Nanobody variants against a DUF4288 domain-containing protein

An aspartate, the second of two in a row on a target loop, stands out at this site: in the starting nanobody's model, both a lysine and an arginine pair with it. The target is a DUF4288 domain-containing protein from Gammaproteobacteria, possibly one domain of it. All structures and binding effects here come from computation, not experiment.

Target sequence: MLGLVKGNDQTIGFVYYCLLCGVINMDEVNRWAEKVIGENEVSDLPDYIFDLIDFKGEVTELRRLIGLFPSWECTKAQDRAVCGIAVKRGEKLSQDDVSFNEEQALEALKKHPEIEKLFRETFPFIDL

Starting nanobody: EVQLVESGGGLVQAGGSLRLSCVASGIDSNMIKMAWYRQPPGNERDWVATIRVTDTSYADSVKGRFTVSRDNAKNTLYLQMNSLEPEDTATYYCWDKFLAIWGQGTLVTVSS

Predicted structure:
Amino acid sequence: MLGLVKGNDQTIGFVYYCLLCGVINMDEVNRWAEKVIGENEVSDLPDYIFDLIDFKGEVTELRRLIGLFPSWECTKAQDRAVCGIAVKRGEKLSQDDVSFNEEQALEALKKHPEIEKLFRETFPFIDL
Amino acid sequence: EVQLVESGGGLVQAGGSLRLSCVASGIDSNMIKMAWYRQPPGNERDWVATIRVTDTSYADSVKGRFTVSRDNAKNTLYLQMNSLEPEDTATYYCWDKFLAIWGQGTLVTVSS
Repeated sequence: MLGLVKGNDQTIGFVYYCLLCGVINMDEVNRWAEKVIGENEVSDLPDYIFDLIDFKGEVTELRRLIGLFPSWECTKAQDRAVCGIAVKRGEKLSQDDVSFNEEQALEALKKHPEIEKLFRETFPFIDL
Repeated sequence: EVQLVESGGGLVQAGGSLRLSCVASGIDSNMIKMAWYRQPPGNERDWVATIRVTDTSYADSVKGRFTVSRDNAKNTLYLQMNSLEPEDTATYYCWDKFLAIWGQGTLVTVSS
């Protein structure tokens, strides 16, 4: 249901994916953690969520803190849509990262409203 | 400990082919975004190819000759290099974005 633990990690997987792909920054991960704490019973949350509210370390430290390798499964088209969110937020795409340009990423986002919905639900504090 | 180990390099004649492997060990892999780089003797490390989910991209100098692929069951990234040229001589490195680590490299020498 929450998607925050091994065996059911899609929510933390999406957050981690967005962070590492430059769609969000660490401050936004901190704010997401605050949202999660505010919306749920403390007893339902894994301990690492509480450590994330002020975490400022490196990615390897973040992964160790979470205690699992979070995964979010997506199609190639959905990945392009996520890049479209990054483009809407002012990021540039480079050829050593992706095979497509900003216009293609934005078009993929239009074709995949489920990705924009997931992003807005996950990060309602971000004005997209 | 998490490691990337490249293999498959060696000496090959121009026009020949090699397949490089990069095996990730020490994790239940999340190898979604990986890349190959190469460092020619006396030069900087240059980007060669990237695989992101299933999407692939290539430097112009290798398009049509090199193919990157991944076998998730074996935690292995591959680089199939065809129609090799002496200018492809370099140490080839794999890179995992999510792990933020490099392999130690495998040397490819292409003789004329």

Numbering runs sequentially along each chain rather than following an antibody scheme. That aspartate is target D97, and its partners are binder K33 in CDR1 and R52 in CDR2. Binder CDR3 lies against target helices bearing Y16, Y17, L20, C21 and R63. Each variant is made from the running best, initially the starting nanobody, and compared with it.

Replacing F with L at position 98, in CDR3, leaves predicted affinity about the same. The phenylalanine rests against target Y16, Y17, L20 and C21, while leucine keeps L20 and makes a backbone hydrogen bond to Y16. New contacts, from binder K33 to target C21 and binder K97 to target D97, may offset the lost packing. The replacement is not kept.

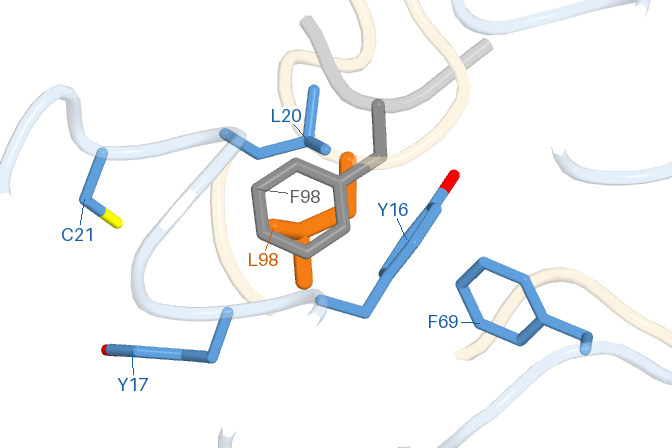
F to L at position 98 near target Y16, Y17, L20 and C21, with the old side chain gray, the new one orange and target residues blue. Here and below, any dashes link polar atoms that lie close in one sampled model; some don't hold up in repeat predictions, and the text doesn't count them.

Together, K to Y at position 33 and T to Y at position 54 make little difference to predicted binding. Binder Y33 trades the salt bridge with target D97 for a hydrogen bond and packing, and also touches C21. Position 54, in CDR2, only grazes target K76 either way. Binder R52 loses its D97 salt bridge but gains a hydrogen bond to target Y17. Gains and losses seem to balance, and neither replacement is kept.

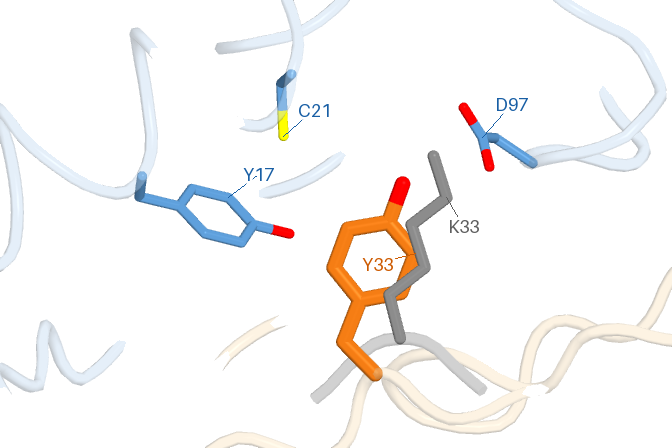
K to Y at position 33, with target Y17, C21 and D97.

With D to M at position 55, in CDR2, the nanobody is predicted to bind more weakly. The aspartate lies against target K76 and hydrogen-bonds to S99, a polar role that methionine would fill poorly. The variant has no reliable pose, so this is an inference.

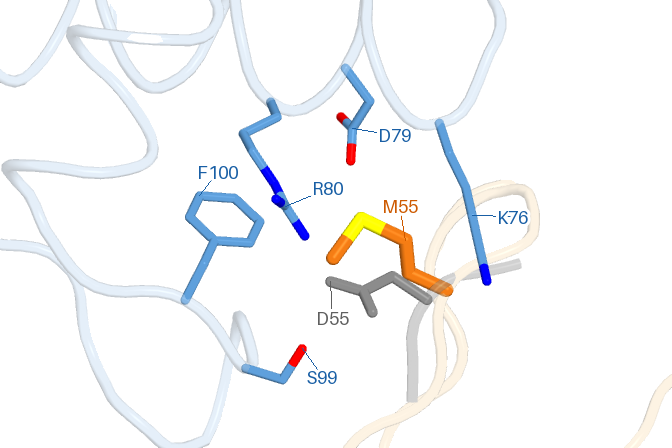
D to M at position 55, with target K76, R80 and S99.

V to A at position 53, also in CDR2, lowers predicted affinity. Valine sits against target D79, and a lone methyl group probably covers too little of that helix, though the new pose is uncertain.

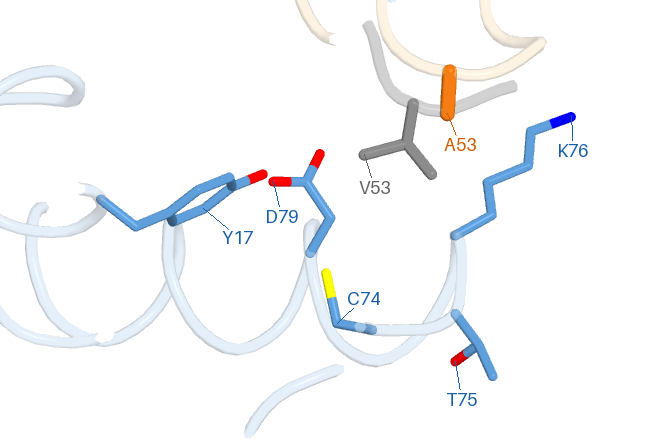
V to A at position 53, with target T75, K76 and D79.

A variant combining T to K at position 50 and T to Y at position 56 is predicted to bind more weakly. In CDR2, binder T50 hydrogen-bonds to the backbone of target D96, while T56 only brushes S99. Lysine may be too long to preserve that bond, but the model is unreliable and the two effects cannot be separated.

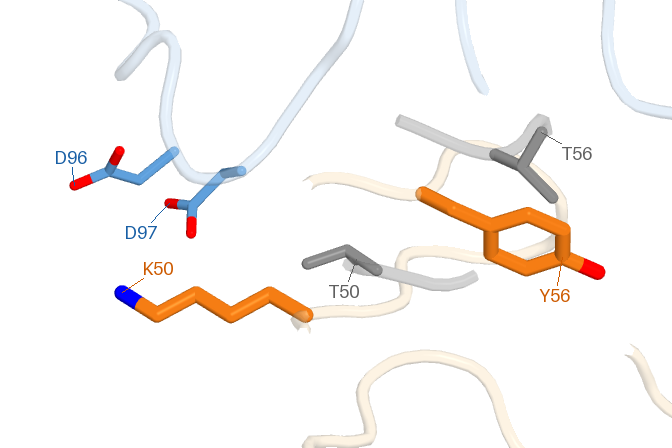
T to K at position 50 and T to Y at position 56, with target D96 and D97.

Predicted affinity is lower with D to Q at position 55. Glutamine can hydrogen-bond, but it is longer than aspartate and brings no negative charge to target K76. Either difference could matter, and no dependable pose emerges.

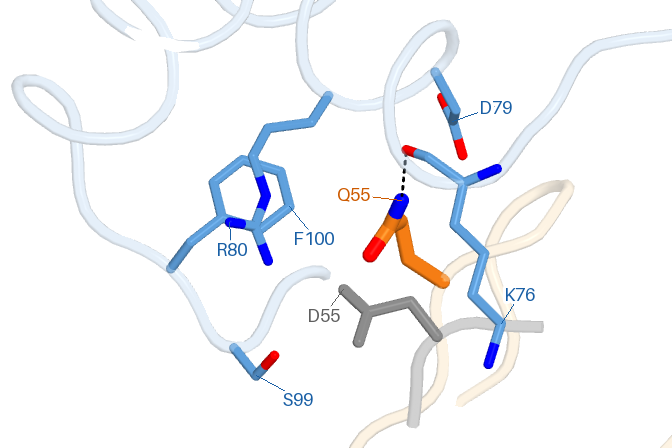
D to Q at position 55, with target K76, R80 and S99.

D to L at position 55 weakens predicted binding and leaves the pose in doubt. Leucine branches like aspartate, yet its side chain cannot hydrogen-bond to target S99, so shape alone appears insufficient.

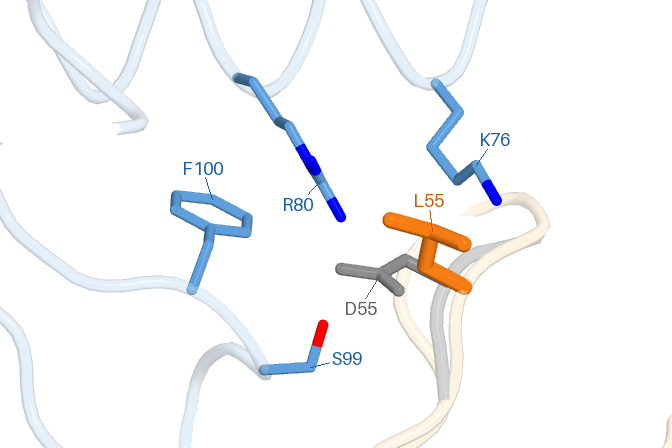
D to L at position 55, laid onto the earlier design's pose, with target K76, R80 and S99.

The variant with R to F at position 52 is predicted to bind more weakly. Arginine bridges target D79 and D97 and lies against V98, joining a helix and a loop. An uncharged ring cannot make those salt bridges, which is a likely explanation, although the variant cannot be placed with confidence.

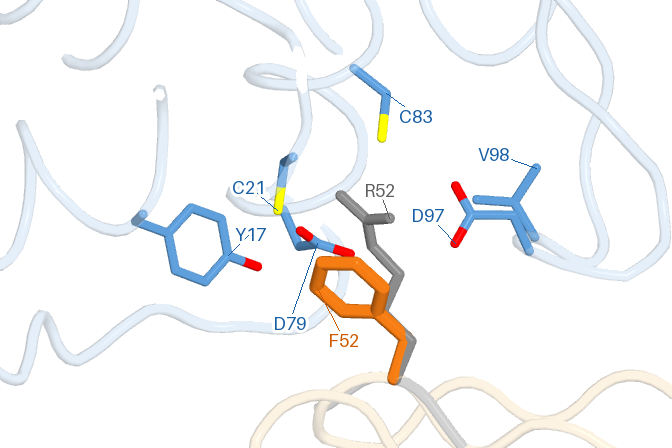
R to F at position 52, laid onto the earlier design's pose, with target D79, D97 and V98.

For D to N at position 55, predicted affinity is lower. Asparagine keeps aspartate's size and much of its hydrogen-bonding ability. Although the pose is uncertain, this points to the negative charge, near target K76 and R80, as the feature missing from every replacement here.

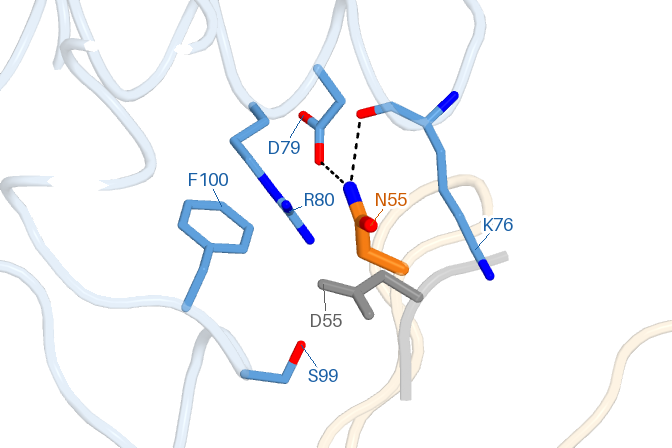
D to N at position 55, with target K76, R80 and S99.

Pairing I to E at position 27 with L to P at position 99 gives weaker predicted binding. Binder I27, in CDR1, contacts target F69, and binder L99, in CDR3, contacts R63. Glutamate puts a charge by an aromatic ring and proline restricts the backbone. Either could be responsible, and there is no trustworthy pose to consult.

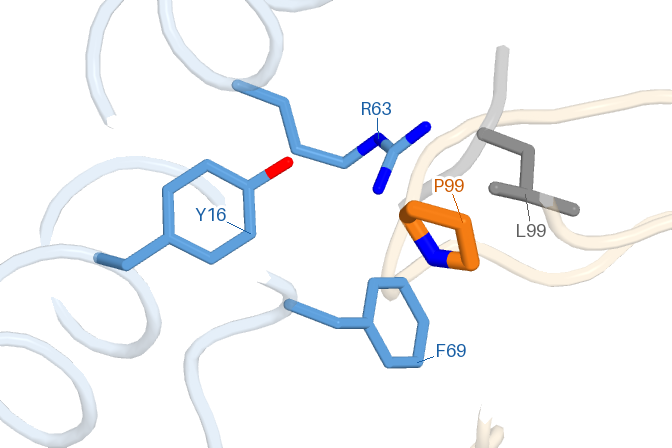
L to P at position 99, with target Y16, R63 and F69.

T to Q at position 54 lowers predicted affinity and yields no convincing pose. Threonine hardly reaches target K76, and tyrosine was tolerated here in a double variant, so the contacts do not explain the loss.

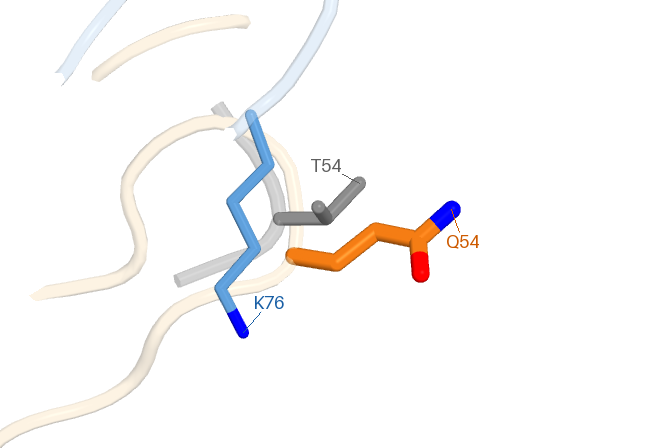
T to Q at position 54, with target K76.

With D to T at position 55 and S to D at position 57, the nanobody is predicted to bind more weakly. Both original CDR2 residues touch target S99. Moving the negative charge two positions along apparently fails to make up for its removal, though the pose is unresolved and the new aspartate could carry its own cost.

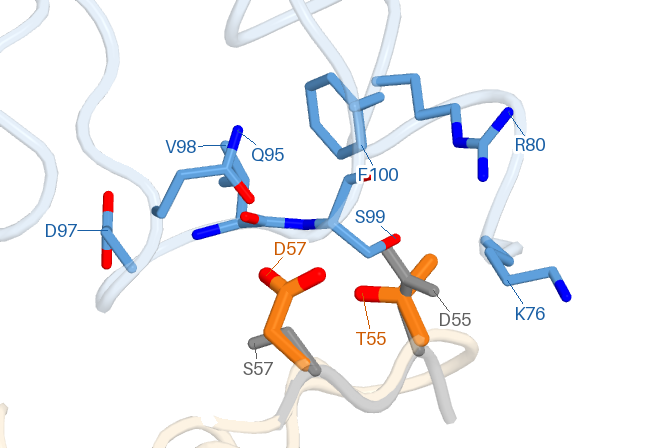
D to T at position 55 and S to D at position 57, laid onto the earlier design's pose, with target K76, R80 and S99.

S to G at position 57 leaves predicted affinity essentially unchanged. Contact with target S99 fades, binder V53 picks up target K76, and binder I27 leaves target F69. The serine side chain seems to contribute little here, and the running best stays as it is.

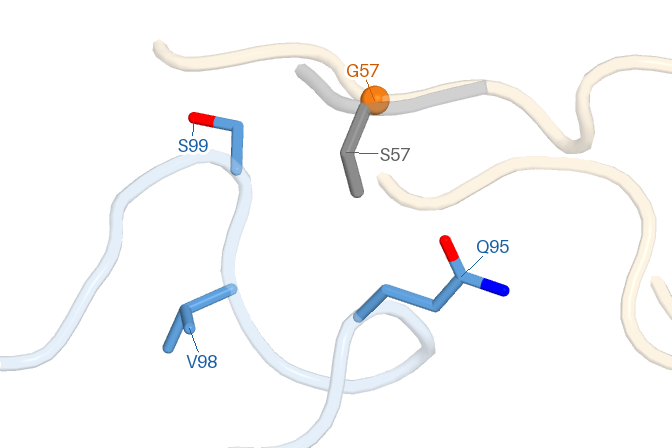
S to G at position 57, with target Q95, V98 and S99.

Predicted binding is weaker after T to P at position 54. There is little contact with target K76 to lose. Proline might distort the turn between binder V53 and D55, but the pose is too uncertain to tell.

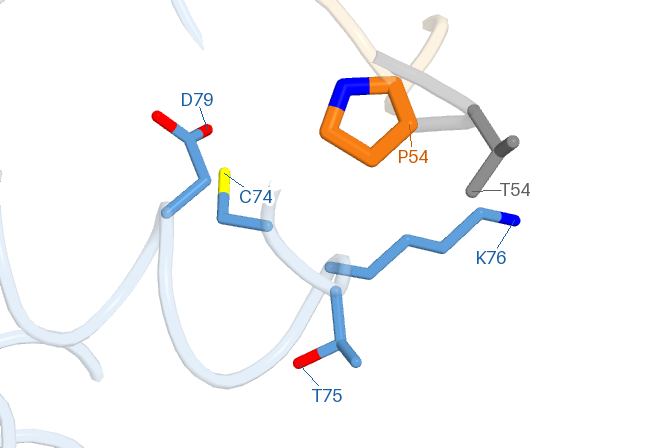
T to P at position 54, with target T75, K76 and D79.

The variant with V to L at position 53 is predicted to bind more tightly. Leucine keeps the contact with target D79 and extends to K76, while binder framework residue Y37 gains a hydrogen bond to target D96. Given the alanine result, a larger nonpolar group probably helps by covering the carbon-rich parts of these charged residues. This becomes the running best.

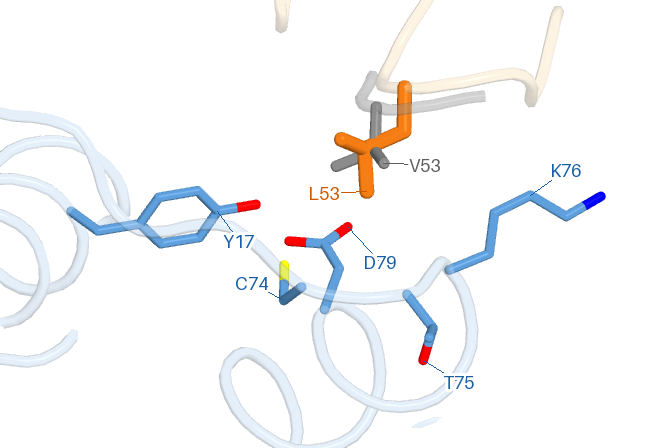
V to L at position 53, with target T75, K76 and D79.

Combining I to R at position 27 with F to L at position 98 lowers predicted affinity. Isoleucine by now only skims target F69, and arginine brings a positive charge close to target K6. Binder L98 retains target Y17 and L20 but loses C21, the packing on Y16 and a backbone hydrogen bond to R63. Since L98 alone was neutral earlier, repulsion is a plausible cause, though the background has changed.

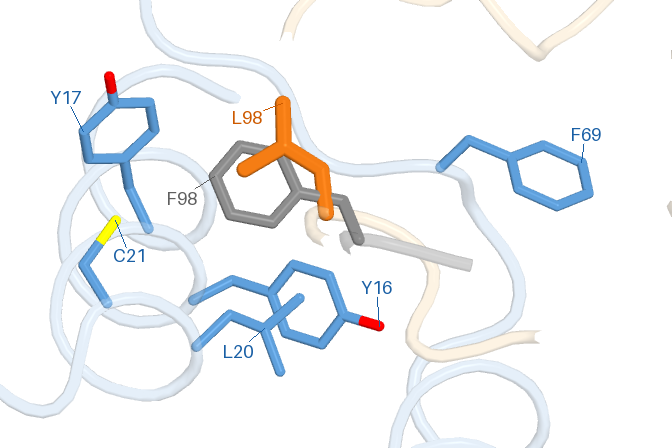
F to L at position 98, with target Y16, Y17, L20 and C21.

Predicted affinity is far lower with R to Y at position 52 and F to Q at position 98. Tyrosine cannot replace the salt bridges to target D79 and D97, and glutamine offers a polar group to the largely hydrophobic patch from Y16 to C21. Both contact areas may suffer, but no credible pose is found and the loss cannot be apportioned.

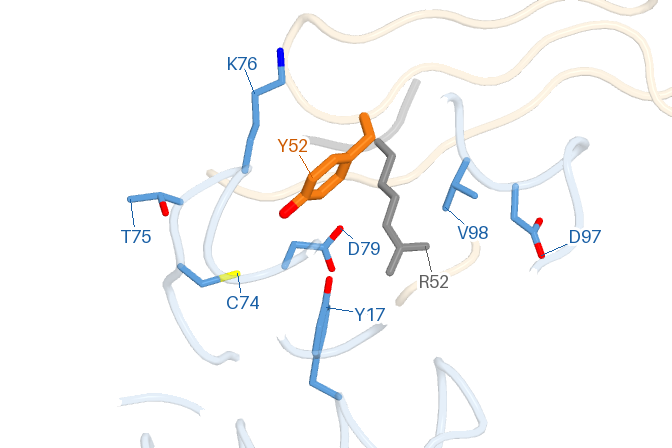
R to Y at position 52, with target D79, D97 and V98.

With L to F at position 53 and A to L at position 100, the nanobody is predicted to bind more tightly. Binder F53 adds target T75 to K76 and D79. In CDR3, alanine touches only target V59, whereas leucine also reaches L20 and T60. Binder S57 and Y58 gain hydrogen bonds to target Q95, while binder Y37 loses its bond to D96. Broader packing probably helps, though neither replacement can be credited alone. Both are carried forward.

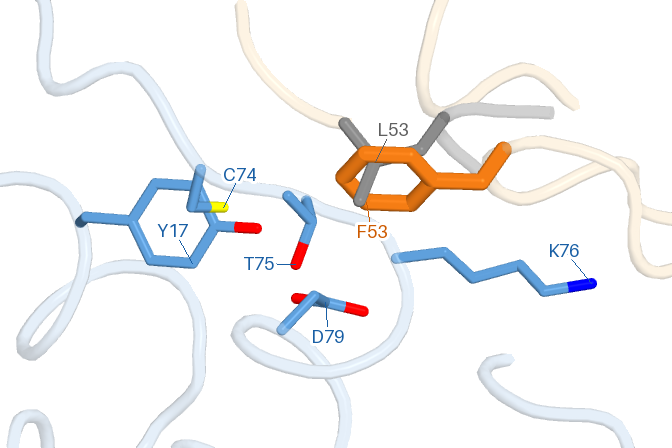
L to F at position 53, with target T75, K76 and D79.

K to S at position 33 raises predicted affinity. In the running best, lysine packs against and hydrogen-bonds to target Y17 and pairs with D79, while serine barely reaches D97. Binder K97 gains a hydrogen bond to the target L20 backbone, and binder F98 shifts its packing from target Y16 to C21. The smaller residue may let CDR3 settle, something the bulky tyrosine would not offer, but the contacts do not fully explain the gain. The replacement is kept.

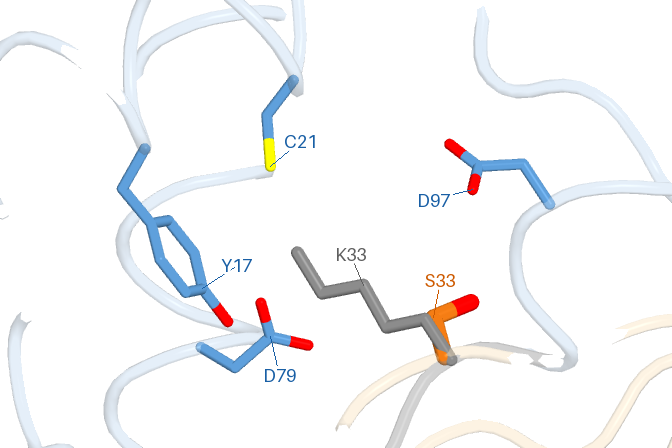
K to S at position 33, with target Y17, D79 and D97.

This variant is the overall best, carrying K to S at position 33, V to F at position 53 and A to L at position 100. It has a confidently modelled interface and is predicted to bind far more tightly than the starting nanobody.

Final sequence: EVQLVESGGGLVQAGGSLRLSCVASGIDSNMISMAWYRQPPGNERDWVATIRFTDTSYADSVKGRFTVSRDNAKNTLYLQMNSLEPEDTATYYCWDKFLLIWGQGTLVTVSS

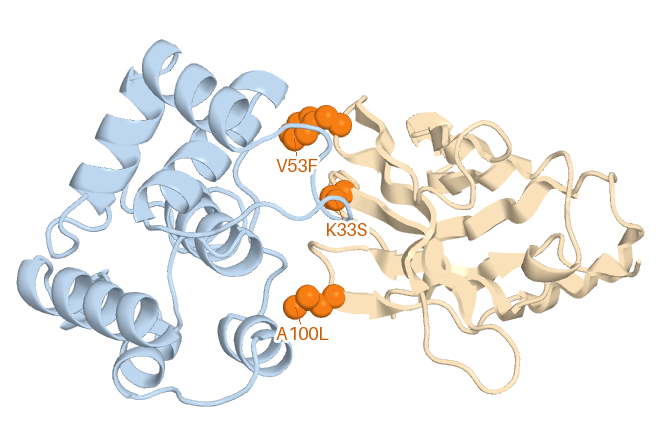
The whole final complex, with the target pale blue, the binder pale orange and side chains that differ from the start as orange spheres.

The predictions favor matched charges flanked by hydrophobic packing. In CDR2, they favor arginine at position 52 between target D79 and D97, and aspartate at 55, which in the final model pairs with target K76 and R80. Position 53 suits a large nonpolar side chain over target T75, K76 and D79. Binder W47, T50, S57 and Y58 hold the target loop at Q95 and D96, and binder K97 supplies another salt bridge to target D97.

In CDR3, the models favor hydrophobic residues at positions 98 to 100, covering target Y17, L20, C21, V59, T60 and F69. Position 33 fares best with a small serine, despite the contacts a lysine can make. The predictions argue against removing the charge at 52 or 55, shrinking 53, or placing glutamine or proline at 54. With less certainty, because they come from double variants, they also disfavor a charge at 27, lysine at 50, glutamine at 98 and proline at 99.